# Tuning an antibody Fv against a BIG2 domain-containing protein

The target, a BIG2 domain-containing protein from unclassified Caudoviricetes: MRVATNPEPRLLTSFRVDNTDISGNVGGNATVKASYFTPADAADKSLTATVDDNTVATVTDNKDNTYTVNFLKAGTTKVHWVANDGGGAKVDANVTVTAAQ

The starting Fv, with each chain numbered sequentially: VH: DVQLQESGPSLVKPSQTLSLTCSVTGDSISTQLWSWIRKFPGNRLEYMGYVSTTGRTYYNPSLKSRISITRDTSKNQYYLDLNSVTTEDTATYYCANNDFDYWGQGTLVTVSA VL: DIVLTQSPATLSVTPGNSVSLSCRASQSVEVFLHWYQQKSHESPRLLIKFAEFLESGIPSRFSGSGSGTDFTLSINSVETEDFGMYFCQQAYDSGYTFGGGTKLEIK

Predicted starting complex, target first:
């Protein structure tokens, strides 16, 4: 028996992060929040965060839609957030790490 | 930057299938979700649906039995097929990306006997 | 379906004056409401996301406000390039419904 309306999972089409130009000193960190998950009724809002150069910075998923970017070595890299549902939603941010005095 | 361009016939007869192509440059279509939107005479916009990075689709329920959105990643194109058209399907058809910040220029399709 | 009702349908204004355009949703869309401009022979242009966030490259004379069911787009000191159609769109559900539009025209 077929249910008359059995909606397919709604894909996440976009989201925002509150800082796309992340910077700090070696040994420090910054916290970035993901929000405005669109549409609001998307079935799976989970994201995977990665960093291009893990010698410069790393990212930790705090499991509350916030992410801690750790500054390891002076340089630049990027953080990428990608939706896990295959809908293609993504956000990139620049990371600039400066040697402390 | 990403550019989108619609192409297809400007005139379709009632009961036929309206078929349009969106050609995408500046990004691979496999990296995001792509949409079709149409604008009727009288300036009413209607969201038609999308195709995802994995080929999953969403269709506006008002169109669900008539609409198909597909893609060809080797050509970097995605497509709209709307079957059994009537004069009420006369509209300008737009393709757009998932954030609706890149749109094609639109193509007017007239459905007329 | 979530219905968006825009008013007025047409708004005549002398350049230099300020205007407010209304969008009302049939049910709460929280802050998931976007605004677009469409000039003659152009595709829609995204102005404001999530009721109040001005998109990059959009003049600061544009602003948005509201939440729930009642939303406003304001244009402070209208310029001649601002004339055209304005649409709201909800992004609360996958229907992505548009309003019927407001035509902004020179008085």
């Amino acid at each position: 028996m077929r249910v008359a309306t059995n909606p397919e999972p709604r894909l996440l089409t976009s989201f925002r992060v509150d800082n796309t130009d992340i910077s700090g000193n070696v040994g420090g960190n910054a916290t970035v929040k993901a929000s405005y998950f669109t549409p609001a009724d998307a079935a799976d809002k989970s994201l995977t965060a990665t960093v291009d150069d893990n010698t410069v910075a790393t990212v930790t998923d705090n499991k509350d839609n916030t992410y801690t970017v750790n500054f390891l070595k002076a340089g630049t890299t990027k953080v990428h957030w990608v939706a896990n549902d295959g809908g293609g939603a993504k956000v990139d941010a620049n990371v600039t790490v400066t040697a402390a005095q | 930057d990403v550019q989108l361009q619609e192409s297809g016939p400007s005139l379709v007869k009632p009961s036929q299938t309206l078929s349009l192509t969106c050609s995408v440059t500046g990004d691979s279509i496999s990296t995001q979700l792509w949409s079709w939107i149409r604008k009727f005479p009288g300036n009413r916009l209607e969201y038609m649906g999308y195709v995802s990075t994995t080929g999953r689709t969403y269709y506006n329920p008002s169109l669900k039995s008539r609409i198909s959105i597909t893609r060809d990643t080797s050509k970097n194109q995605y497509y709209l097929d709307l079957n059994s058209v009537t004069t009420e399907d006369t509209a300008t058809y737009y393709c757009a990306n998932n954030d609706f910040d890149y749109w094609g220029q639109g193509t007017l399709v007239t459905v007329s006997a | 379906d979530i219905v968006l009702t825009q008013s007025p349908a047409t708004l005549s204004v002398t350049p230099g004056n300020s205007v407010s355009l209304s969008c009302r949703a049939s049910q709460s869309v929280e802050v998931f409401l976007h605004w677009y401009q469409q000039k003659s022979h152009e595709s829609p242009r995204l102005l404001i996301k999530f009721a109040e966030f001005l998109e990059s490259g959009i003049p600061s004379r544009f602003s948005g406000s509201g939440s729930g069911t009642d939303f406003t787009l304001s244009i402070n000191s209208v310029e001649t390039e601002d004339f055209g159609m304005y649409f709201c769109q909800q992004a609360y559900d996958s229907g992505y419904t548009f309003g019927g539009g407001t035509k902004l025209e020179i008085k």

Every structure and binding change here is a computational prediction, not an experimental observation.

## Candidate 1

Q: In the starting design, VH Y50 packs against target L11 and hydrogen-bonds to its backbone, VH D99 bonds to target S14, and VL F32 lies against target Y36, F37, T38 and A40. Does VH Y50N/D99E with VL F32L weaken binding?

A: Yes, it is predicted to, so the start remains the incumbent. VH N50 and E99 only graze the target, and VL L32 keeps just target A40. All three lose contact, so none can be singled out.

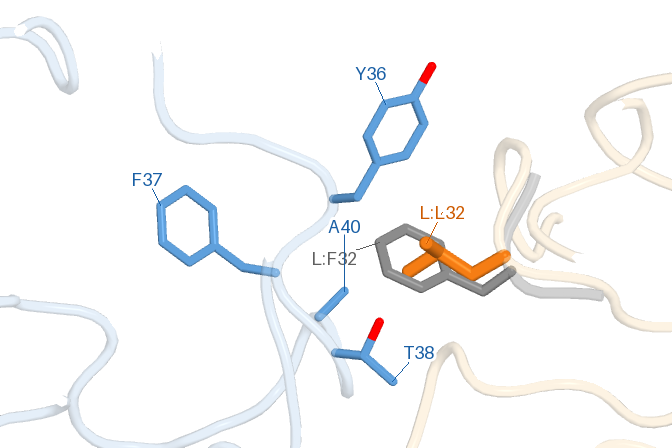
VL F32L beside target Y36, F37, T38 and A40, with the old side chain gray, the new one orange and the target blue. These views use one predicted model apiece and draw its polar contacts as dashes; the discussion ignores those that don't recur across predictions.

## Candidate 2

Q: VH Y58 rests against target R10. How does Y58F rate as a modification?

A: Neutral, most likely, and the incumbent stays. Phenylalanine makes the same contact, suggesting the hydroxyl adds little.

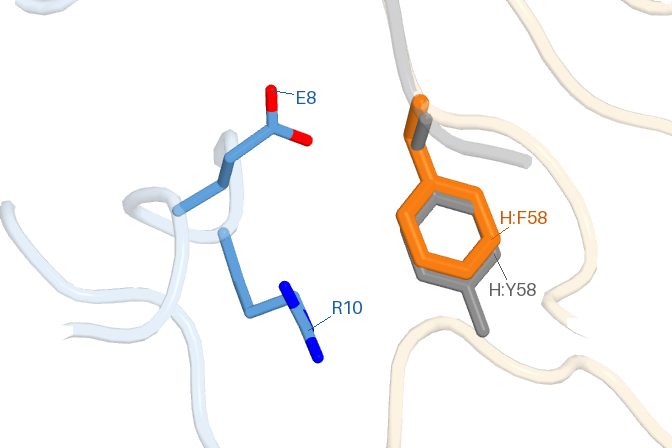
VH Y58F near target E8 and R10.

## Candidate 3

Q: VH T53 hydrogen-bonds to the backbone of target G86. Does T53I tend to improve or spoil binding?

A: It improves predicted binding and becomes the incumbent. The pose shifts, with VH I53 bonding backbone to backbone with target G87 and packing against G88, while VH T54 picks up target G86. Glycines leave their backbone exposed, which may let a branched hydrophobic side chain settle close.

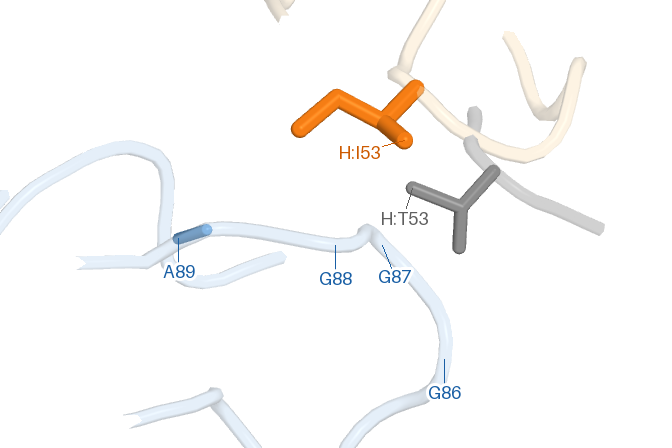
VH T53I beside target G86 through A89.

## Candidate 4

Q: VH Y50 now packs against target L11 and T13. Does Y50D hurt binding?

A: No, computed binding is essentially unchanged, and the incumbent stands. Aspartate trades that packing for a salt bridge to target R10, and VH T54 lets go of target G86. Gains and losses seem to cancel in this setting.

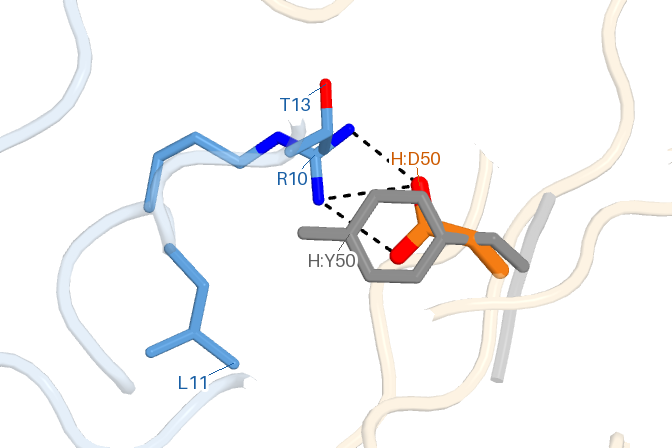
VH Y50D with target R10, L11 and T13.

## Candidate 5

Q: VH D99 now only brushes target S14. If the binder carried D99N, would binding get stronger?

A: No, it is expected to weaken, so the substitution is dropped. Asparagine grazes target T13 and S14. The lost negative charge may matter, but these slight contacts don't explain the result.

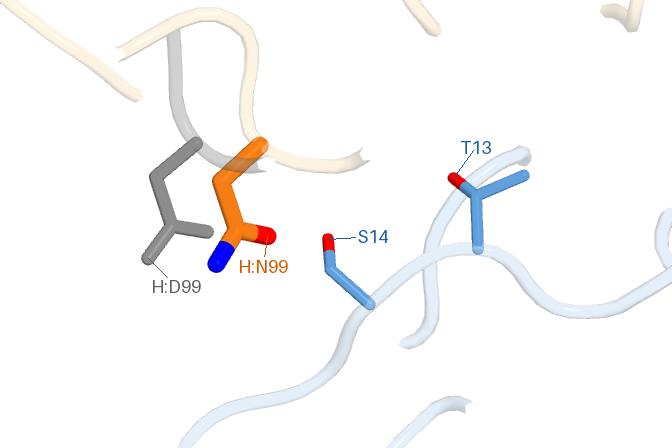
VH D99N near target T13 and S14.

## Candidate 6

Q: VH Y50 sits against target L11 and T13, VH N98 bonds to the T13 backbone, and VL F32 covers target Y36, F37, T38 and A40. Would VH Y50D/N98S with VL F32Y count as affinity maturation?

A: Yes, modelled affinity rises, and all three enter the incumbent. VH D50 bridges to target R10, VH S98 keeps the backbone bond while packing against target T13, and VL Y32 adds a hydrogen bond to the target F37 backbone. Y50D alone was neutral, so the gain probably needs one or both of its companions.

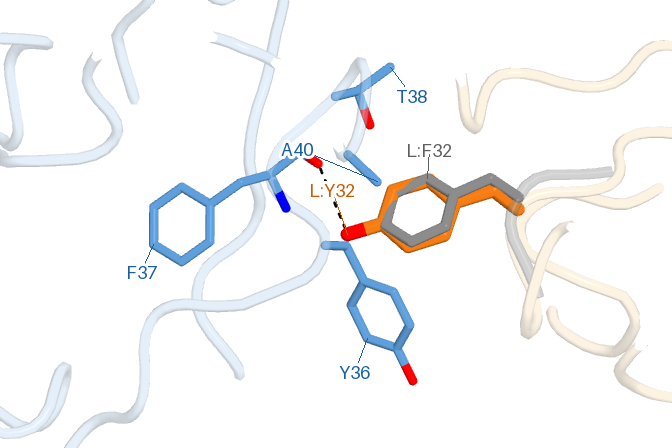
VL F32Y against target Y36, F37, T38 and A40.

## Candidate 7

Q: VL F50 leans on target R16 and Y36. Does F50Y weaken binding?

A: No, it strengthens predicted binding and is carried forward. Tyrosine keeps the packing and adds hydrogen bonds to target T38 and the Y36 backbone. The hydroxyl apparently finds polar partners right where the ring already sits.

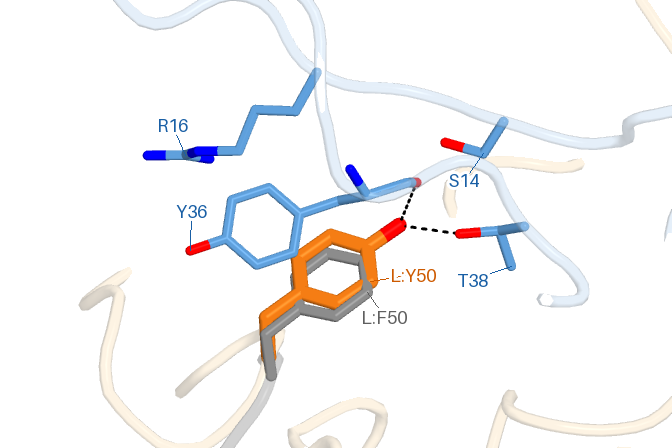
VL F50Y among target S14, R16, Y36 and T38.

## Candidate 8

Q: VH D50 forms a salt bridge with target R10. How does the reversion D50Y rate?

A: Very harmful, most likely, so aspartate stays. Tyrosine regains target L11 and T13, but the salt bridge goes, as does the backbone bond between VH I53 and target G87. These two residues tied in candidate 4, so the substitutions adopted since seem to have made the interface depend on aspartate.

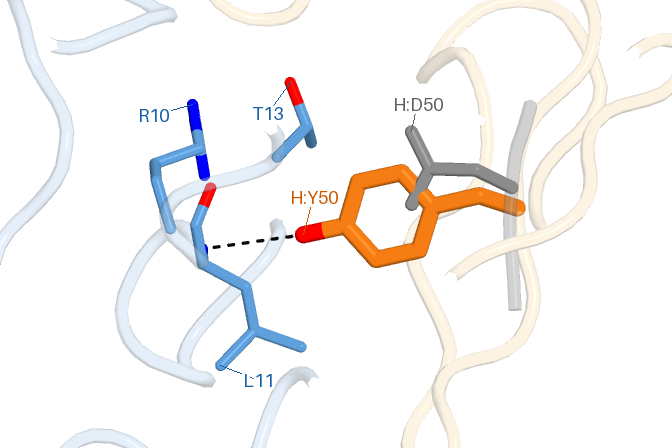
VH D50Y with target R10, L11 and T13.

## Candidate 9

Q: VL D93 makes only glancing contact with target P39 and D41. Does D93E tend to improve or spoil binding?

A: It spoils predicted binding and is set aside. Glutamate is just as peripheral, so its own contacts offer no explanation. The cost may be indirect: neighboring VL S94 switches its hydrogen bonding from target R10 to D41, and VH D99 loses its bond to target S14.

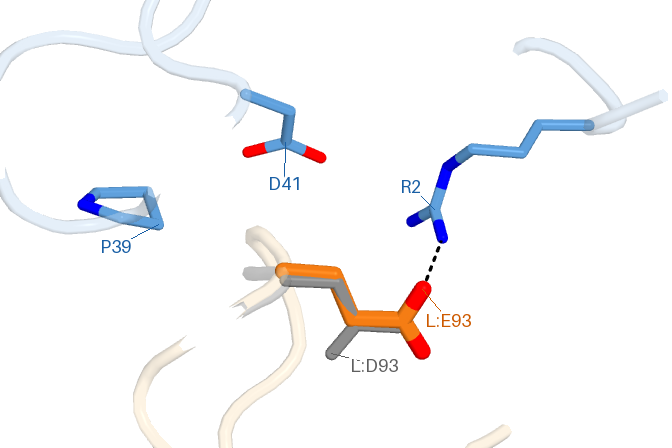
VL D93E near target R2, P39 and D41.

## Candidate 10

Q: VH L33 nestles against target T13, G87, G88 and A89. Does L33S hurt binding?

A: Yes, modelled binding suffers, and leucine is kept. Serine makes no lasting contact with the target. It is probably too short and polar to fill the space between T13 and the glycine loop.

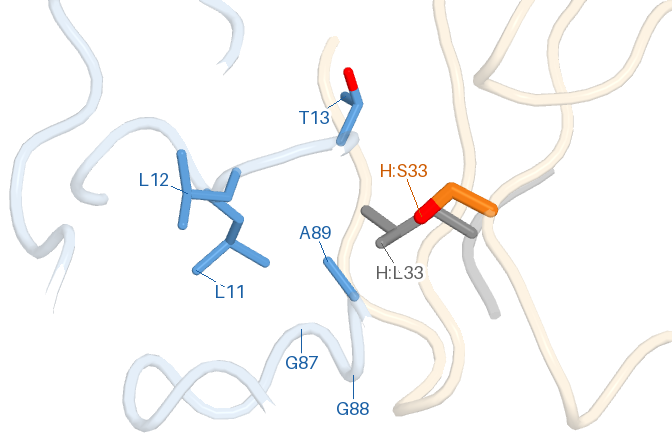
VH L33S facing target L11 through T13 and G87 through A89.

## Candidate 11

Q: VH S98 holds target T13, VL Y50 engages target R16, Y36 and T38, and VL Y96 meets target T13, T38 and P39. Would VH S98G with VL Y50K/Y96L bind more strongly?

A: No, it is predicted to bind far more weakly, and the incumbent holds. No reliable pose emerges, so there are no new contacts to read. Removing two rings and placing lysine near target R16 could both be costly, but the effects can't be separated.

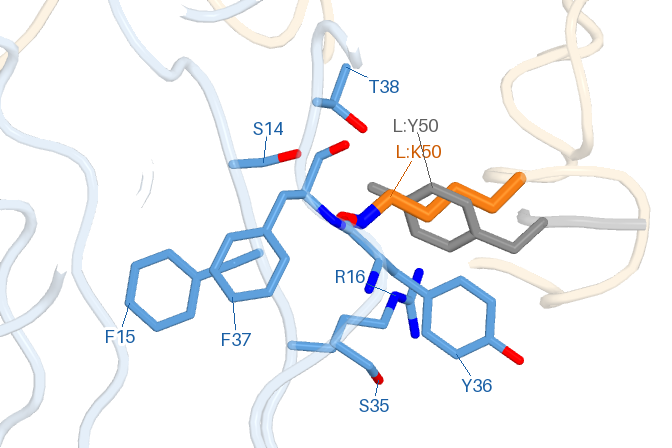
VL Y50K with target S14 through R16 and S35 through T38.

## Candidate 12

Q: VL Y32 spans target Y36, F37, T38 and A40 and bonds to the F37 backbone. Would Y32N be an affinity-maturing change?

A: No, computed affinity falls sharply, so tyrosine remains. Asparagine just skims target Y36. Like leucine in candidate 1, it seems unable to cover a stretch that an aromatic ring can.

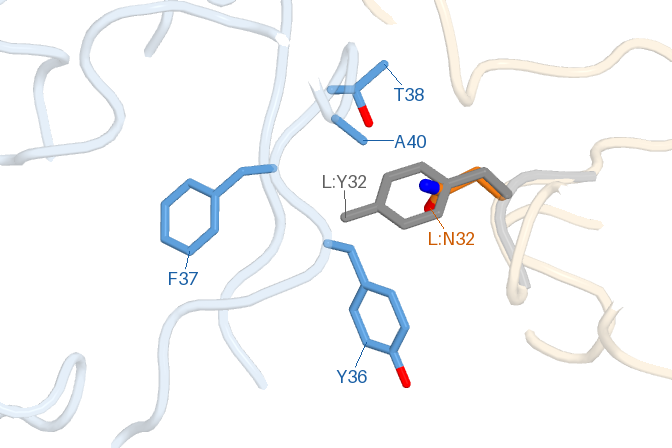
VL Y32N against target Y36, F37, T38 and A40.

## Candidate 13

Q: VH Y59 hydrogen-bonds through its backbone to target N6. Does Y59F weaken binding?

A: No, predicted binding looks unaffected, and the incumbent is unchanged. The bond survives, presumably because it never involved the hydroxyl.

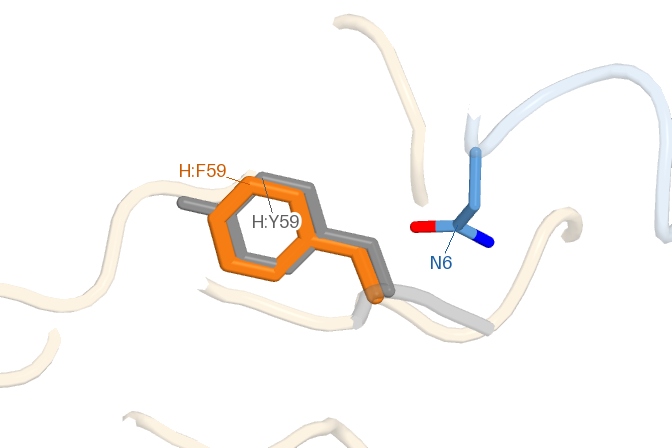
VH Y59F near target N6.

## Candidate 14

Q: VH S98 packs against target T13 and bonds to its backbone. How does S98L rate?

A: Harmful, most likely, and it is not adopted. Leucine keeps the packing but loses the hydrogen bond, and VH D99 loses its bond to target S14. Serine and asparagine can both bond to the T13 backbone, so a small polar side chain probably suits this spot.

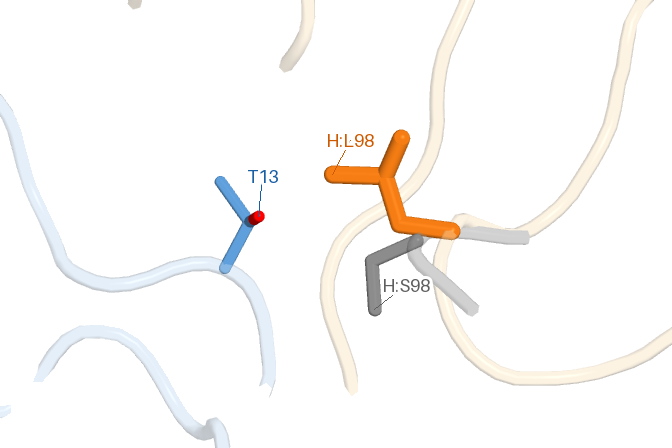
VH S98L beside target T13.

## Candidate 15

Q: VH L33 touches target T13 and G87 through A89, VH S52 touches target G87, and VL V31 touches target Y36. Does VH L33M/S52W with VL V31W tend to improve or spoil binding?

A: It spoils predicted binding severely, leaving the incumbent in place. The complex cannot be modelled with confidence. Two tryptophans replacing small residues may crowd the interface, though no single substitution can be blamed.

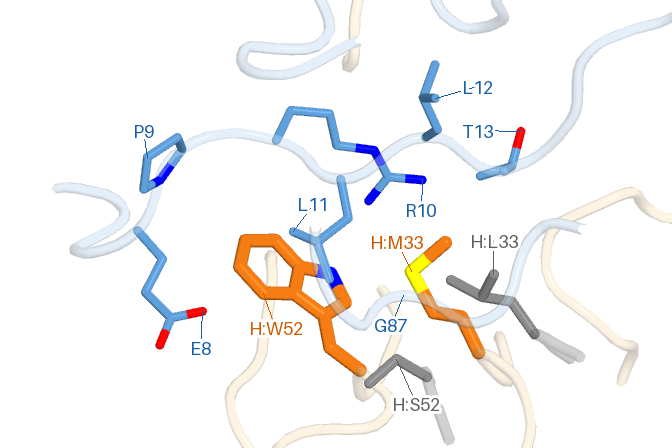
VH L33M/S52W near target E8 through T13 and G87.

## Candidate 16

Q: VL Y96 hydrogen-bonds to target T13 and packs against T13, T38 and P39. Does Y96L alone hurt binding?

A: Yes, modelled binding drops steeply, and tyrosine is retained. Leucine hardly reaches target R10 and P39, apparently lacking the length and hydroxyl needed to link two target loops. This substitution could by itself account for much of candidate 11's loss.

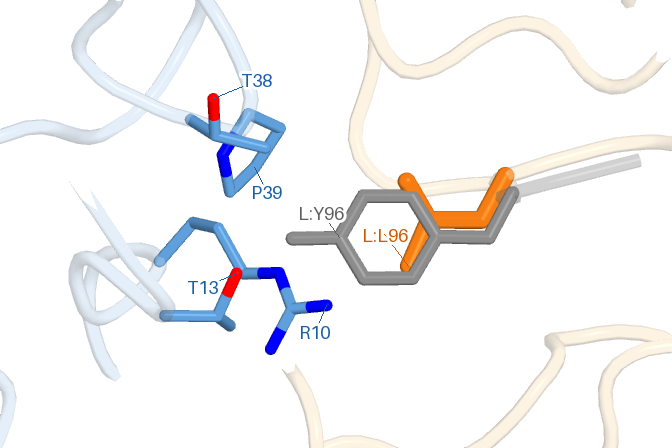
VL Y96L among target R10, T13, T38 and P39.

## What this target wants

The best design is candidate 7, carrying VH Y50D/T53I/N98S and VL F32Y/F50Y. It is predicted to bind far better than the start, with a confidently modelled interface.

Its sequence: VH: DVQLQESGPSLVKPSQTLSLTCSVTGDSISTQLWSWIRKFPGNRLEYMGDVSITGRTYYNPSLKSRISITRDTSKNQYYLDLNSVTTEDTATYYCANSDFDYWGQGTLVTVSA VL: DIVLTQSPATLSVTPGNSVSLSCRASQSVEVYLHWYQQKSHESPRLLIKYAEFLESGIPSRFSGSGSGTDFTLSINSVETEDFGMYFCQQAYDSGYTFGGGTKLEIK

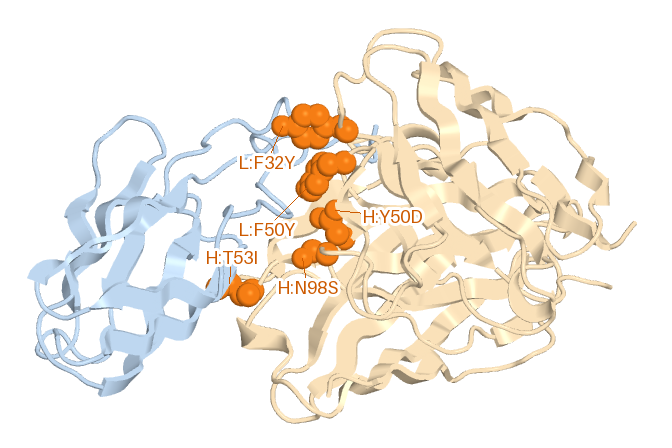
The final complex, with the target pale blue, the binder pale orange and side chains that differ from the start as orange spheres.

On VL, the predictions favor tyrosines at 32, 50 and 96. Their rings cover the target's Y36 to A40 stretch, and they hydrogen-bond to target F37, to Y36 and T38, and to T13, respectively.

On VH, they favor hydrophobic side chains at 33 and 53 against the target's glycine loop, and a small polar residue at 98 for the target T13 backbone. Aspartate at VH 50 pairs with target R10, though its advantage appears only alongside the other adopted substitutions. The hydroxyls at VH 58 and 59 look dispensable.

The predictions argue against shrinking VL Y32, VL Y96 or VH L33, placing leucine at VH 98, neutralizing VH D99 or lengthening VL D93. Adding bulk at VH 52 and VL 31 is also suspect, although that evidence comes only from a combined change.